# Mutations at the interface of a minibinder and a FixJ family response regulator

The starting design is a helical minibinder of 64 residues that lays its first two helices against a mostly helical surface of its target, a FixJ family two-component response regulator from Burkholderiaceae. All structures and effects on binding described here are computed by a predictive model, and none is measured.

Target sequence, which may be one domain of the protein: MVWFTLVVDDDAAVRTAIAGLLNSLGWDVRLFASGSEVLRSNIISDAACLITDVRMPDVTGVELHDRIVRQGNAVPTIFITAFPTPDLRATLKKDGVVAIFEKPVDANELADCIDQILGKP

Starting design: MSRRERRRQILEALVRYFAGDAPPEQQRRNIRIAARIMAVLSPELPRAHWVRELERVAEALARQ

A model of the two together, with the target as the first chain:
């Protein structure tokens, strides 16, 4: 099993903070500024987990997840959002969606979630 | 794991990863990097709080 997490967020501060946290806990991380970059990268089938912002230019986090699932990949997915909406409750019912966190993302809750999904690195 | 135990684990991991066994002045700079991470992820407390917490953790780890 390849043990890296994809982190996708167009906000560089959030992207790098999540990466710093996960790296310090022993997880390898690959960072992307957009869903389009992820789709072009051809590394999705090797990812152990996806952490993605919901609202991004071009390809939203939900669209990214939907594309990944349609490709036949079972990648556990965590969404991050500035404003949860009723539509996002339906997102929790999608295959492979493990959690939705409201920004700002609580470090304890994210670490707990990753630990439960992946175990120790 | 309790929330307190998880927070301590995270703070220890950040200190070990960023500060490590660096010289004291570089440790202080690297602790500020870790504090920014916590300030972005847990902004209910100011960056200065996270600097102080991380410094306390670093001191405790150095005594072990």
């Amino acid at each position: 099993m390849v043990w890296f997490t994809l982190v996708v967020d167009d906000d560089a501060a959030v992207r790098t903070a999540i990466a710093g946290l996960l790296n310090s806990l022993g997880w390898d991380v690959r960072l992307f500024a957009s869903g389009s970059e992820v789709l072009r990268s051809n590394i999705i089938s090797d990812a152990a987990c996806l952490i993605t912002d919901v609202r991004m230019p071009d390809v939203t986090g939900v669209e990214l997840h939907d594309r990944i699932v349609r490709q036949g990949n079972a990648v556990p997915t965590i969404f991050i959002t500035a404003f949860p909406t009723p539509d996002l409750r339906a997102t929790l019912k999608k295959d492979g969606v493990v959690a939705i966190f409201e920004k700002p993302v609580d470090a304890n809750e994210l670490a707990d979630c990753i630990d439960q999904i992946l175990g120790k690195p | 794991m309790s929330r307190r135990e998880r927070r301590r684990q995270i703070l220890e991991a950040l200190v070990r990863y960023f500060a490590g066994d660096a010289p004291p002045e570089q440790q202080r700079r690297n602790i500020r990097i870790a504090a920014r991470i916590m300030a972005v992820l847990s902004p209910e407390l100011p960056r200065a709080h996270w600097v102080r917490e991380l410094e306390r953790v670093a001191e405790a780890l150095a005594r072990q």

At the beginning of helix 1, binder R3 forms a salt bridge with target D106 and a backbone hydrogen bond with N108, while binder R6 pairs with target D112 and D115. Further along, binder I10 meets a nonpolar patch around target L21 and A107, and binder A13, L14 and Y17 gather around target S24. From helix 2, binder I37, V40 and L41 cover target A17, and in the following loop binder P43 rests against target P104.

Each trial mutates the best design so far, called the reference, and is judged against it. Mutations are carried forward only when the variant becomes the new reference.

## Helix 1 and the target's aspartate edge

Trial 1 makes the mutation R6K. The binder's arginine lies against target N108, A111 and D112 and forms salt bridges with D112 and D115. The calculation disfavors the variant, and the model cannot place it reliably on the target. Since lysine keeps the positive charge, the site probably depends on the longer reach of arginine or on its broad, hydrogen-bonding guanidinium group.

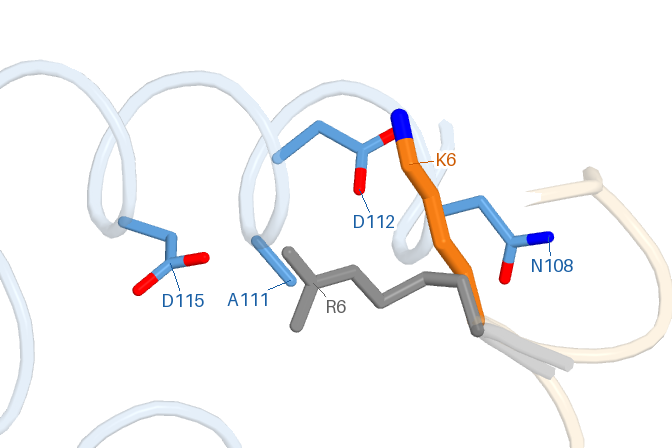
R6K laid onto the reference pose, with the old side chain in gray, the new one in orange and target N108, A111, D112 and D115 in blue. Dashes in these pictures mark polar contacts in a single prediction; some don't hold up in repeat predictions, and the text doesn't count them.

Trial 2 introduces I10M one turn further along, where the isoleucine contacts target L21, A107, N108 and A111. By the model, this design is less likely to bind, and its placement is uncertain. Both side chains are hydrophobic, which suggests that the compact, branched isoleucine fits this patch better than a flexible methionine.

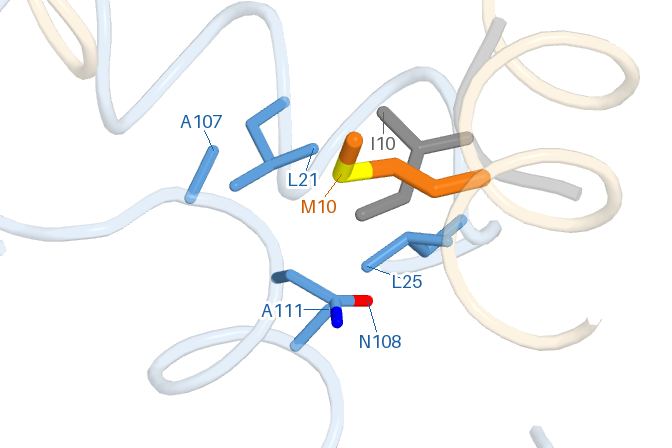
I10M beside target L21, L25, A107, N108 and A111.

Trial 3 combines L14N in helix 1 with R36M in helix 2. Binder L14 rests on target S24, whereas R36 has no lasting contact with the target. The pair is disfavored by the calculation, and no dependable complex emerges. A polar asparagine may disturb the packing that leucine provides, although its effect cannot be separated from that of R36M.

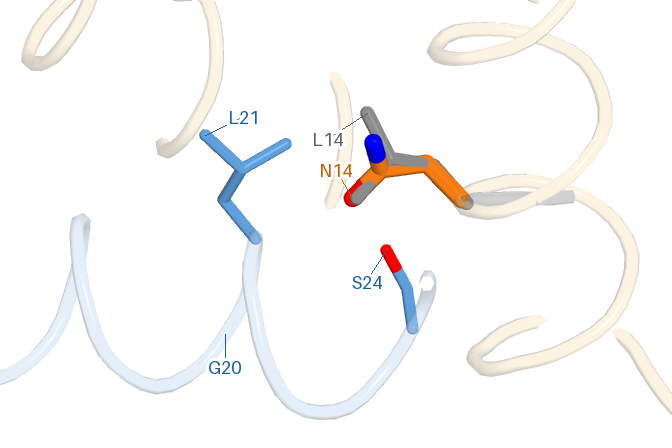
L14N laid onto the reference pose, near target G20, L21 and S24.

Trial 4 pairs R7Q in helix 1 with P46S in the loop after helix 2. Binder R7 only grazes target N108, and P46 makes no consistent contact. The model finds the variant more likely to bind, so it becomes the reference. Q7 still only grazes N108 and S46 gains no partner, leaving the result unexplained by these contacts. Either mutation, or both, could be responsible.

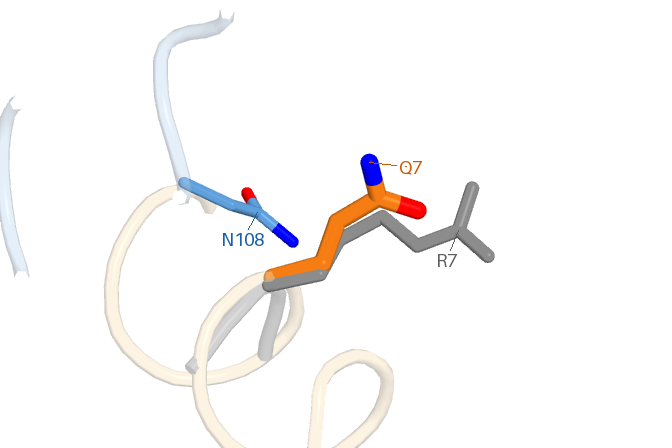
R7Q next to target N108.

## Both helices along the target face from A13 to S24

Trial 5 tests V40I in helix 2, where the valine sits against target V14 and A17. The predicted likelihood of binding is essentially unchanged, and the reference keeps its valine. Isoleucine preserves both contacts and also reaches target A13. There appears to be room for the extra carbon, but little to gain from it.

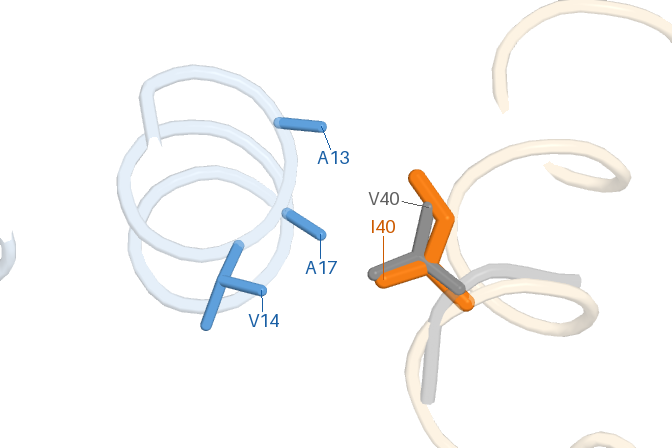
V40I with target A13, V14 and A17.

Trial 6 places methionine near both ends of helix 1, through R6M and F18M. Binder R6 holds the salt bridges to target D112 and D115, while F18 lightly brushes target G20. The variant is far less likely to bind, by the model, and has no well-defined position on the target. Methionine cannot form salt bridges, which is a plausible cause, but the loss of the ring at position 18 may also contribute.

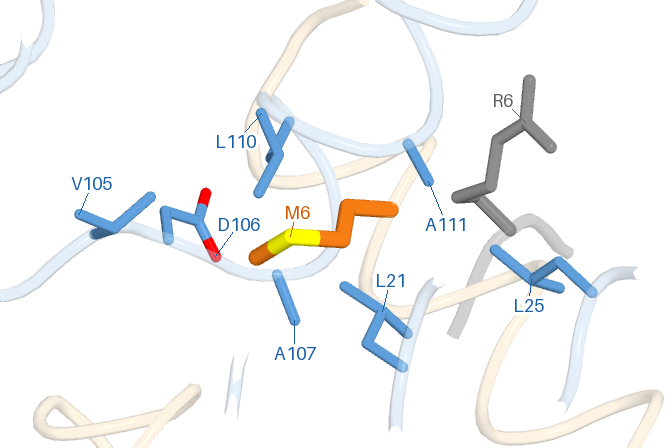
R6M laid onto the reference pose, with target L21, L25, V105, D106, A107, L110 and A111.

Trial 7 makes F18T alone, replacing the phenylalanine that skims target G20. The calculation strongly disfavors it and gives no trustworthy arrangement of the two proteins. So faint a contact does not account for so large an effect. The ring may instead support the binder's own fold, a role that a small, β-branched threonine would fill poorly.

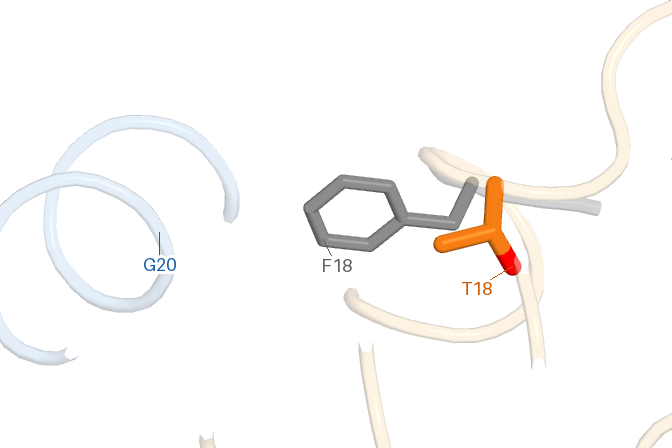
F18T near target G20.

In trial 8, I37Y changes a helix 2 residue that covers target A17 and G20. The model rates the variant about level with the reference, and the mutation is not retained. Tyrosine keeps both contacts and extends to target T16. The small alanine and glycine of this target surface probably leave space for a ring without requiring one.

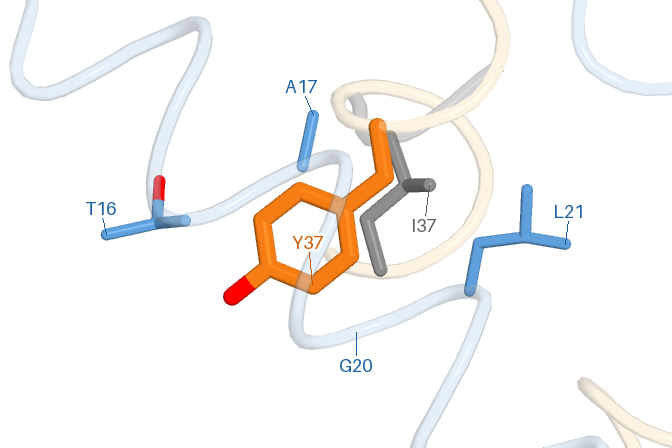
I37Y beside target T16, A17, G20 and L21.

Trial 9 alters both helices with Y17G and L41K. Binder Y17 lies over target N23 and S24, and binder L41 contacts target A17, L21 and A107. Binding becomes much less likely according to the model, which settles on no clear complex. Either change could explain this: glycine removes the ring and tends to destabilize a helix, while lysine brings a charge to a nonpolar patch.

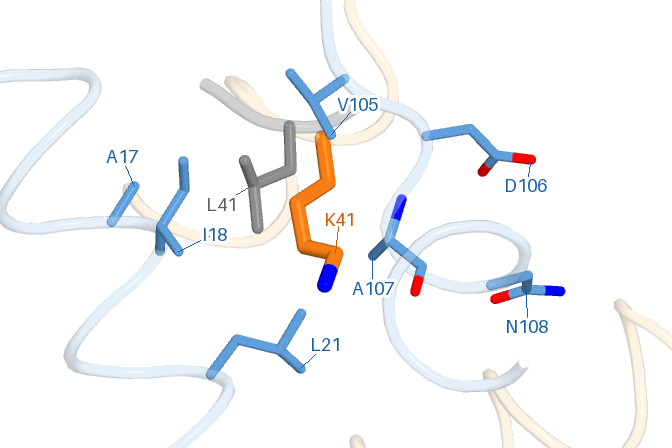
L41K laid onto the reference pose, among target A17, I18, L21, V105, D106, A107 and N108.

Trial 10 introduces L14F at the helix 1 leucine that meets target S24. This variant is disfavored by the calculation. Phenylalanine retains S24 and adds target L21, but on helix 2, binder I37 loses its contact with target G20 and binder M38 loses one with target A107. The larger ring seems to gain local packing at the expense of the neighboring helix's fit.

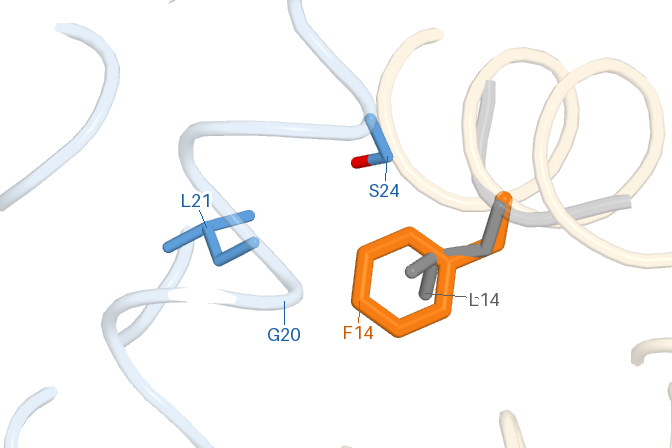
L14F with target G20, L21 and S24.

Trial 11 joins F18P to L41V. The binder's phenylalanine is in marginal contact with target G20, and its leucine sits on target A17, L21 and A107. The model judges the design less likely to bind and leaves its position unresolved. Proline may distort the end of helix 1, and valine may be too short to fill the leucine's place, but the trial does not distinguish these explanations.

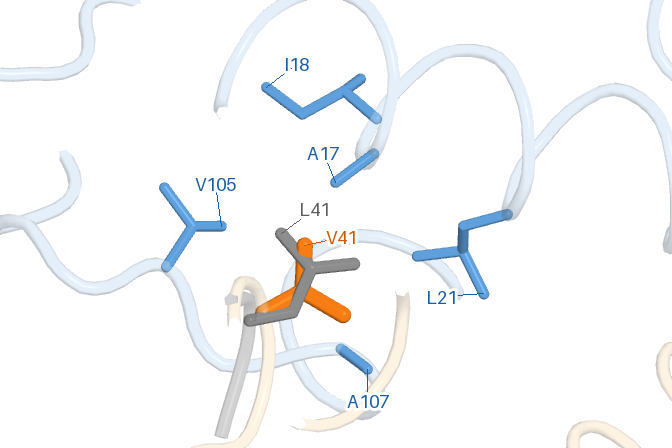
L41V among target A17, I18, L21, V105 and A107.

Trial 12 makes F18Y, adding a hydroxyl group to the ring near target G20. The calculation favors this variant, which becomes the reference and carries F18Y alongside R7Q and P46S. Tyrosine touches G20 just as lightly, so the contacts do not explain the gain. Every variant without a ring here is disfavored, consistent with a need for an aromatic side chain, and the hydroxyl may suit a partly exposed site.

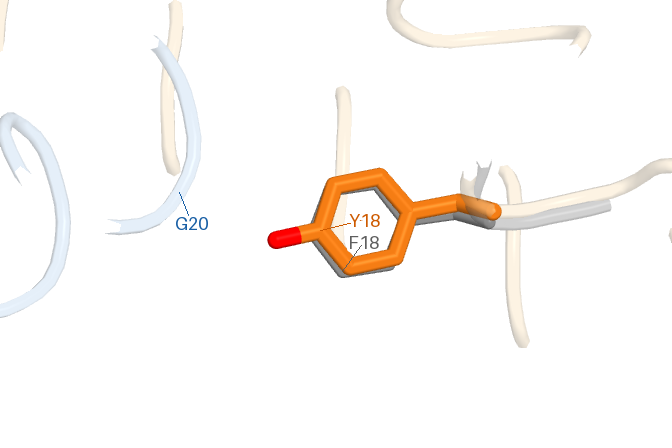
F18Y near target G20.

## The rim of the interface and the surface beyond it

Trial 13 introduces R47P at the start of helix 3, where the binder's arginine has no stable contact with the target. By the model, the variant is less likely to bind. Proline makes no such contact either, so the cause is presumably indirect. Its constrained backbone could alter the preceding loop, which carries binder P43 to the target.

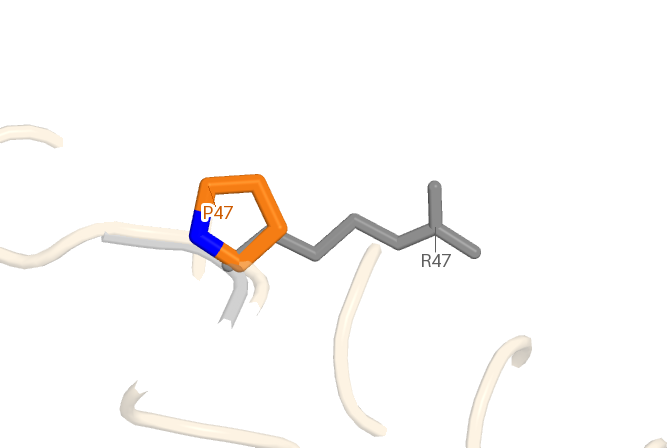
R47P, with no target residue close enough to be drawn.

Trial 14 combines V40E in helix 2 with V51A in helix 3. Binder V40 touches target V14 and A17, while V51 has no regular partner on the target. The pair is favored by the calculation, and both mutations enter the reference. E40 contacts target A13, V14 and A17, and A51 remains out of steady contact. Binder E44 also now lies near target D106, a potentially repulsive pairing of like charges.

Glutamate may pack through its methylene groups while leaving its charge in solvent. However, isoleucine reaches the same target residues in trial 5 without a predicted benefit, so the added contact is unlikely to be the whole reason. The contributions of V40E and V51A remain unseparated.

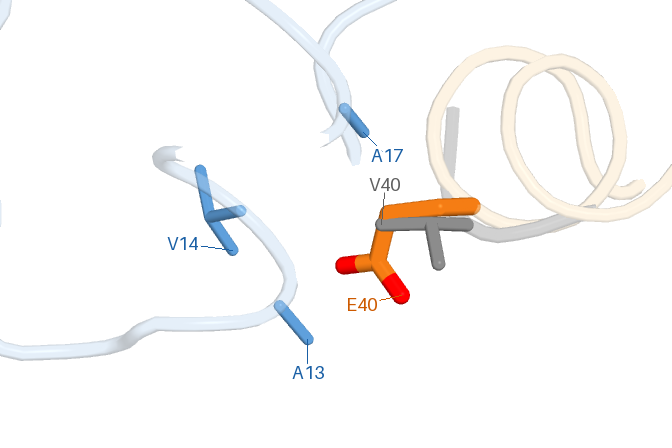
V40E with target A13, V14 and A17.

Trial 15 makes R6H together with I37T. Binder R6 pairs with target D112 and D115, and binder I37 covers target A17 and G20. The model finds this design far less likely to bind and cannot orient it with any certainty. Histidine is shorter than arginine and mostly neutral, so it probably cannot maintain the salt bridges. Threonine also offers less nonpolar surface than isoleucine and may share the responsibility.

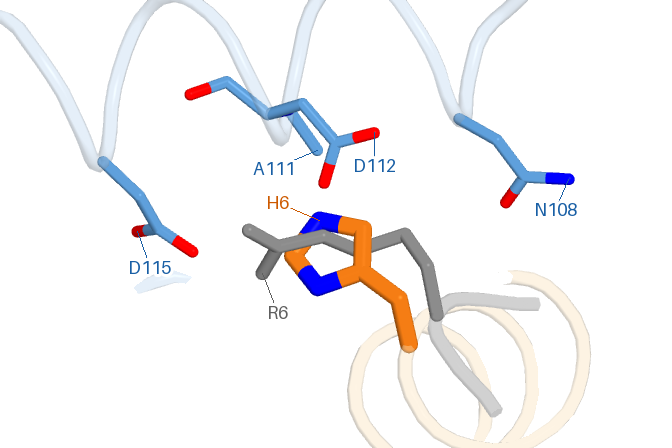
R6H beside target N108, A111, D112 and D115.

Trial 16 reverses a charge on helix 2 with R36E, at an arginine that has no persistent target contact. The variant is more likely to bind, by the model, and becomes the reference. E36 also lacks a steady partner, so no direct contact accounts for the change. Glutamate might stabilize the helix by pairing with binder R32, one turn earlier, or by easing repulsion within an arginine-rich sequence.

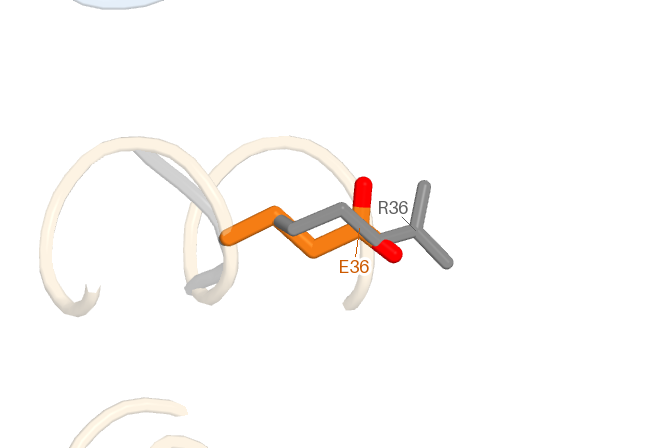
R36E, with no target residue near enough to be shown.

## The interface as a whole

The best design is the product of trial 16 and carries R7Q, F18Y, R36E, V40E, P46S and V51A. By the model, it is far more likely to bind than the starting design, and its interface is predicted with confidence.

Final design: MSRRERQRQILEALVRYYAGDAPPEQQRRNIRIAAEIMAELSPELSRAHWARELERVAEALARQ

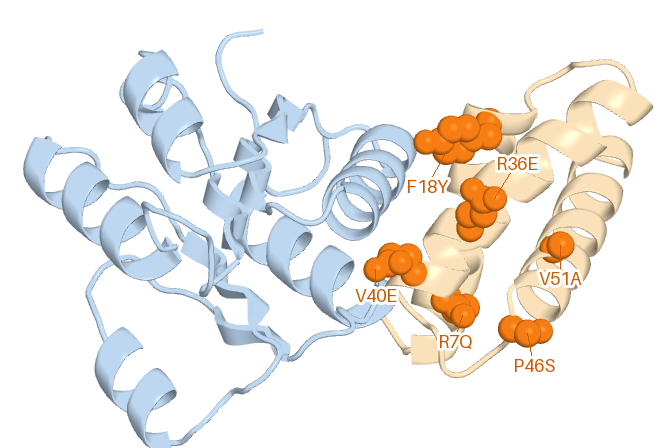
The whole final complex, with the target in pale blue, the binder in pale orange and the side chains that differ from the start as orange spheres.

Most of the original contacts persist, and the retained mutations lie at their margins or away from the target. In the final model, binder Q7 rests on target N108, binder Q9 and A13 reach target L25, and binder M38 meets target A107.

The predictions favor a binder that meets this target's acidic edge with arginine and its nonpolar patch with branched aliphatic side chains. At the edge, binder R6 pairs with target D112 and D115, and every variant replacing it is disfavored, even with lysine. Binder R3 pairs with target D106, although its importance is untested. On the patch around target L21 and A107, the model prefers isoleucine at binder position 10 and leucine at 41, with leucine at 14 and tyrosine at 17 alongside on target S24. The evidence for positions 17 and 41 comes only from paired mutations.

Around these anchors, the predictions favor an aromatic residue at binder position 18, preferably tyrosine, and glutamate at 36. Position 37 accepts isoleucine or tyrosine, and position 40 accepts valine, isoleucine or, in the company of V51A, glutamate. The calculations argue against methionine at 10, phenylalanine at 14, loss of the ring at 18 and proline at 47. With less certainty, because the mutations come in pairs, they also argue against polar or shorter replacements for the binder's hydrophobic residues at 14, 37 and 41.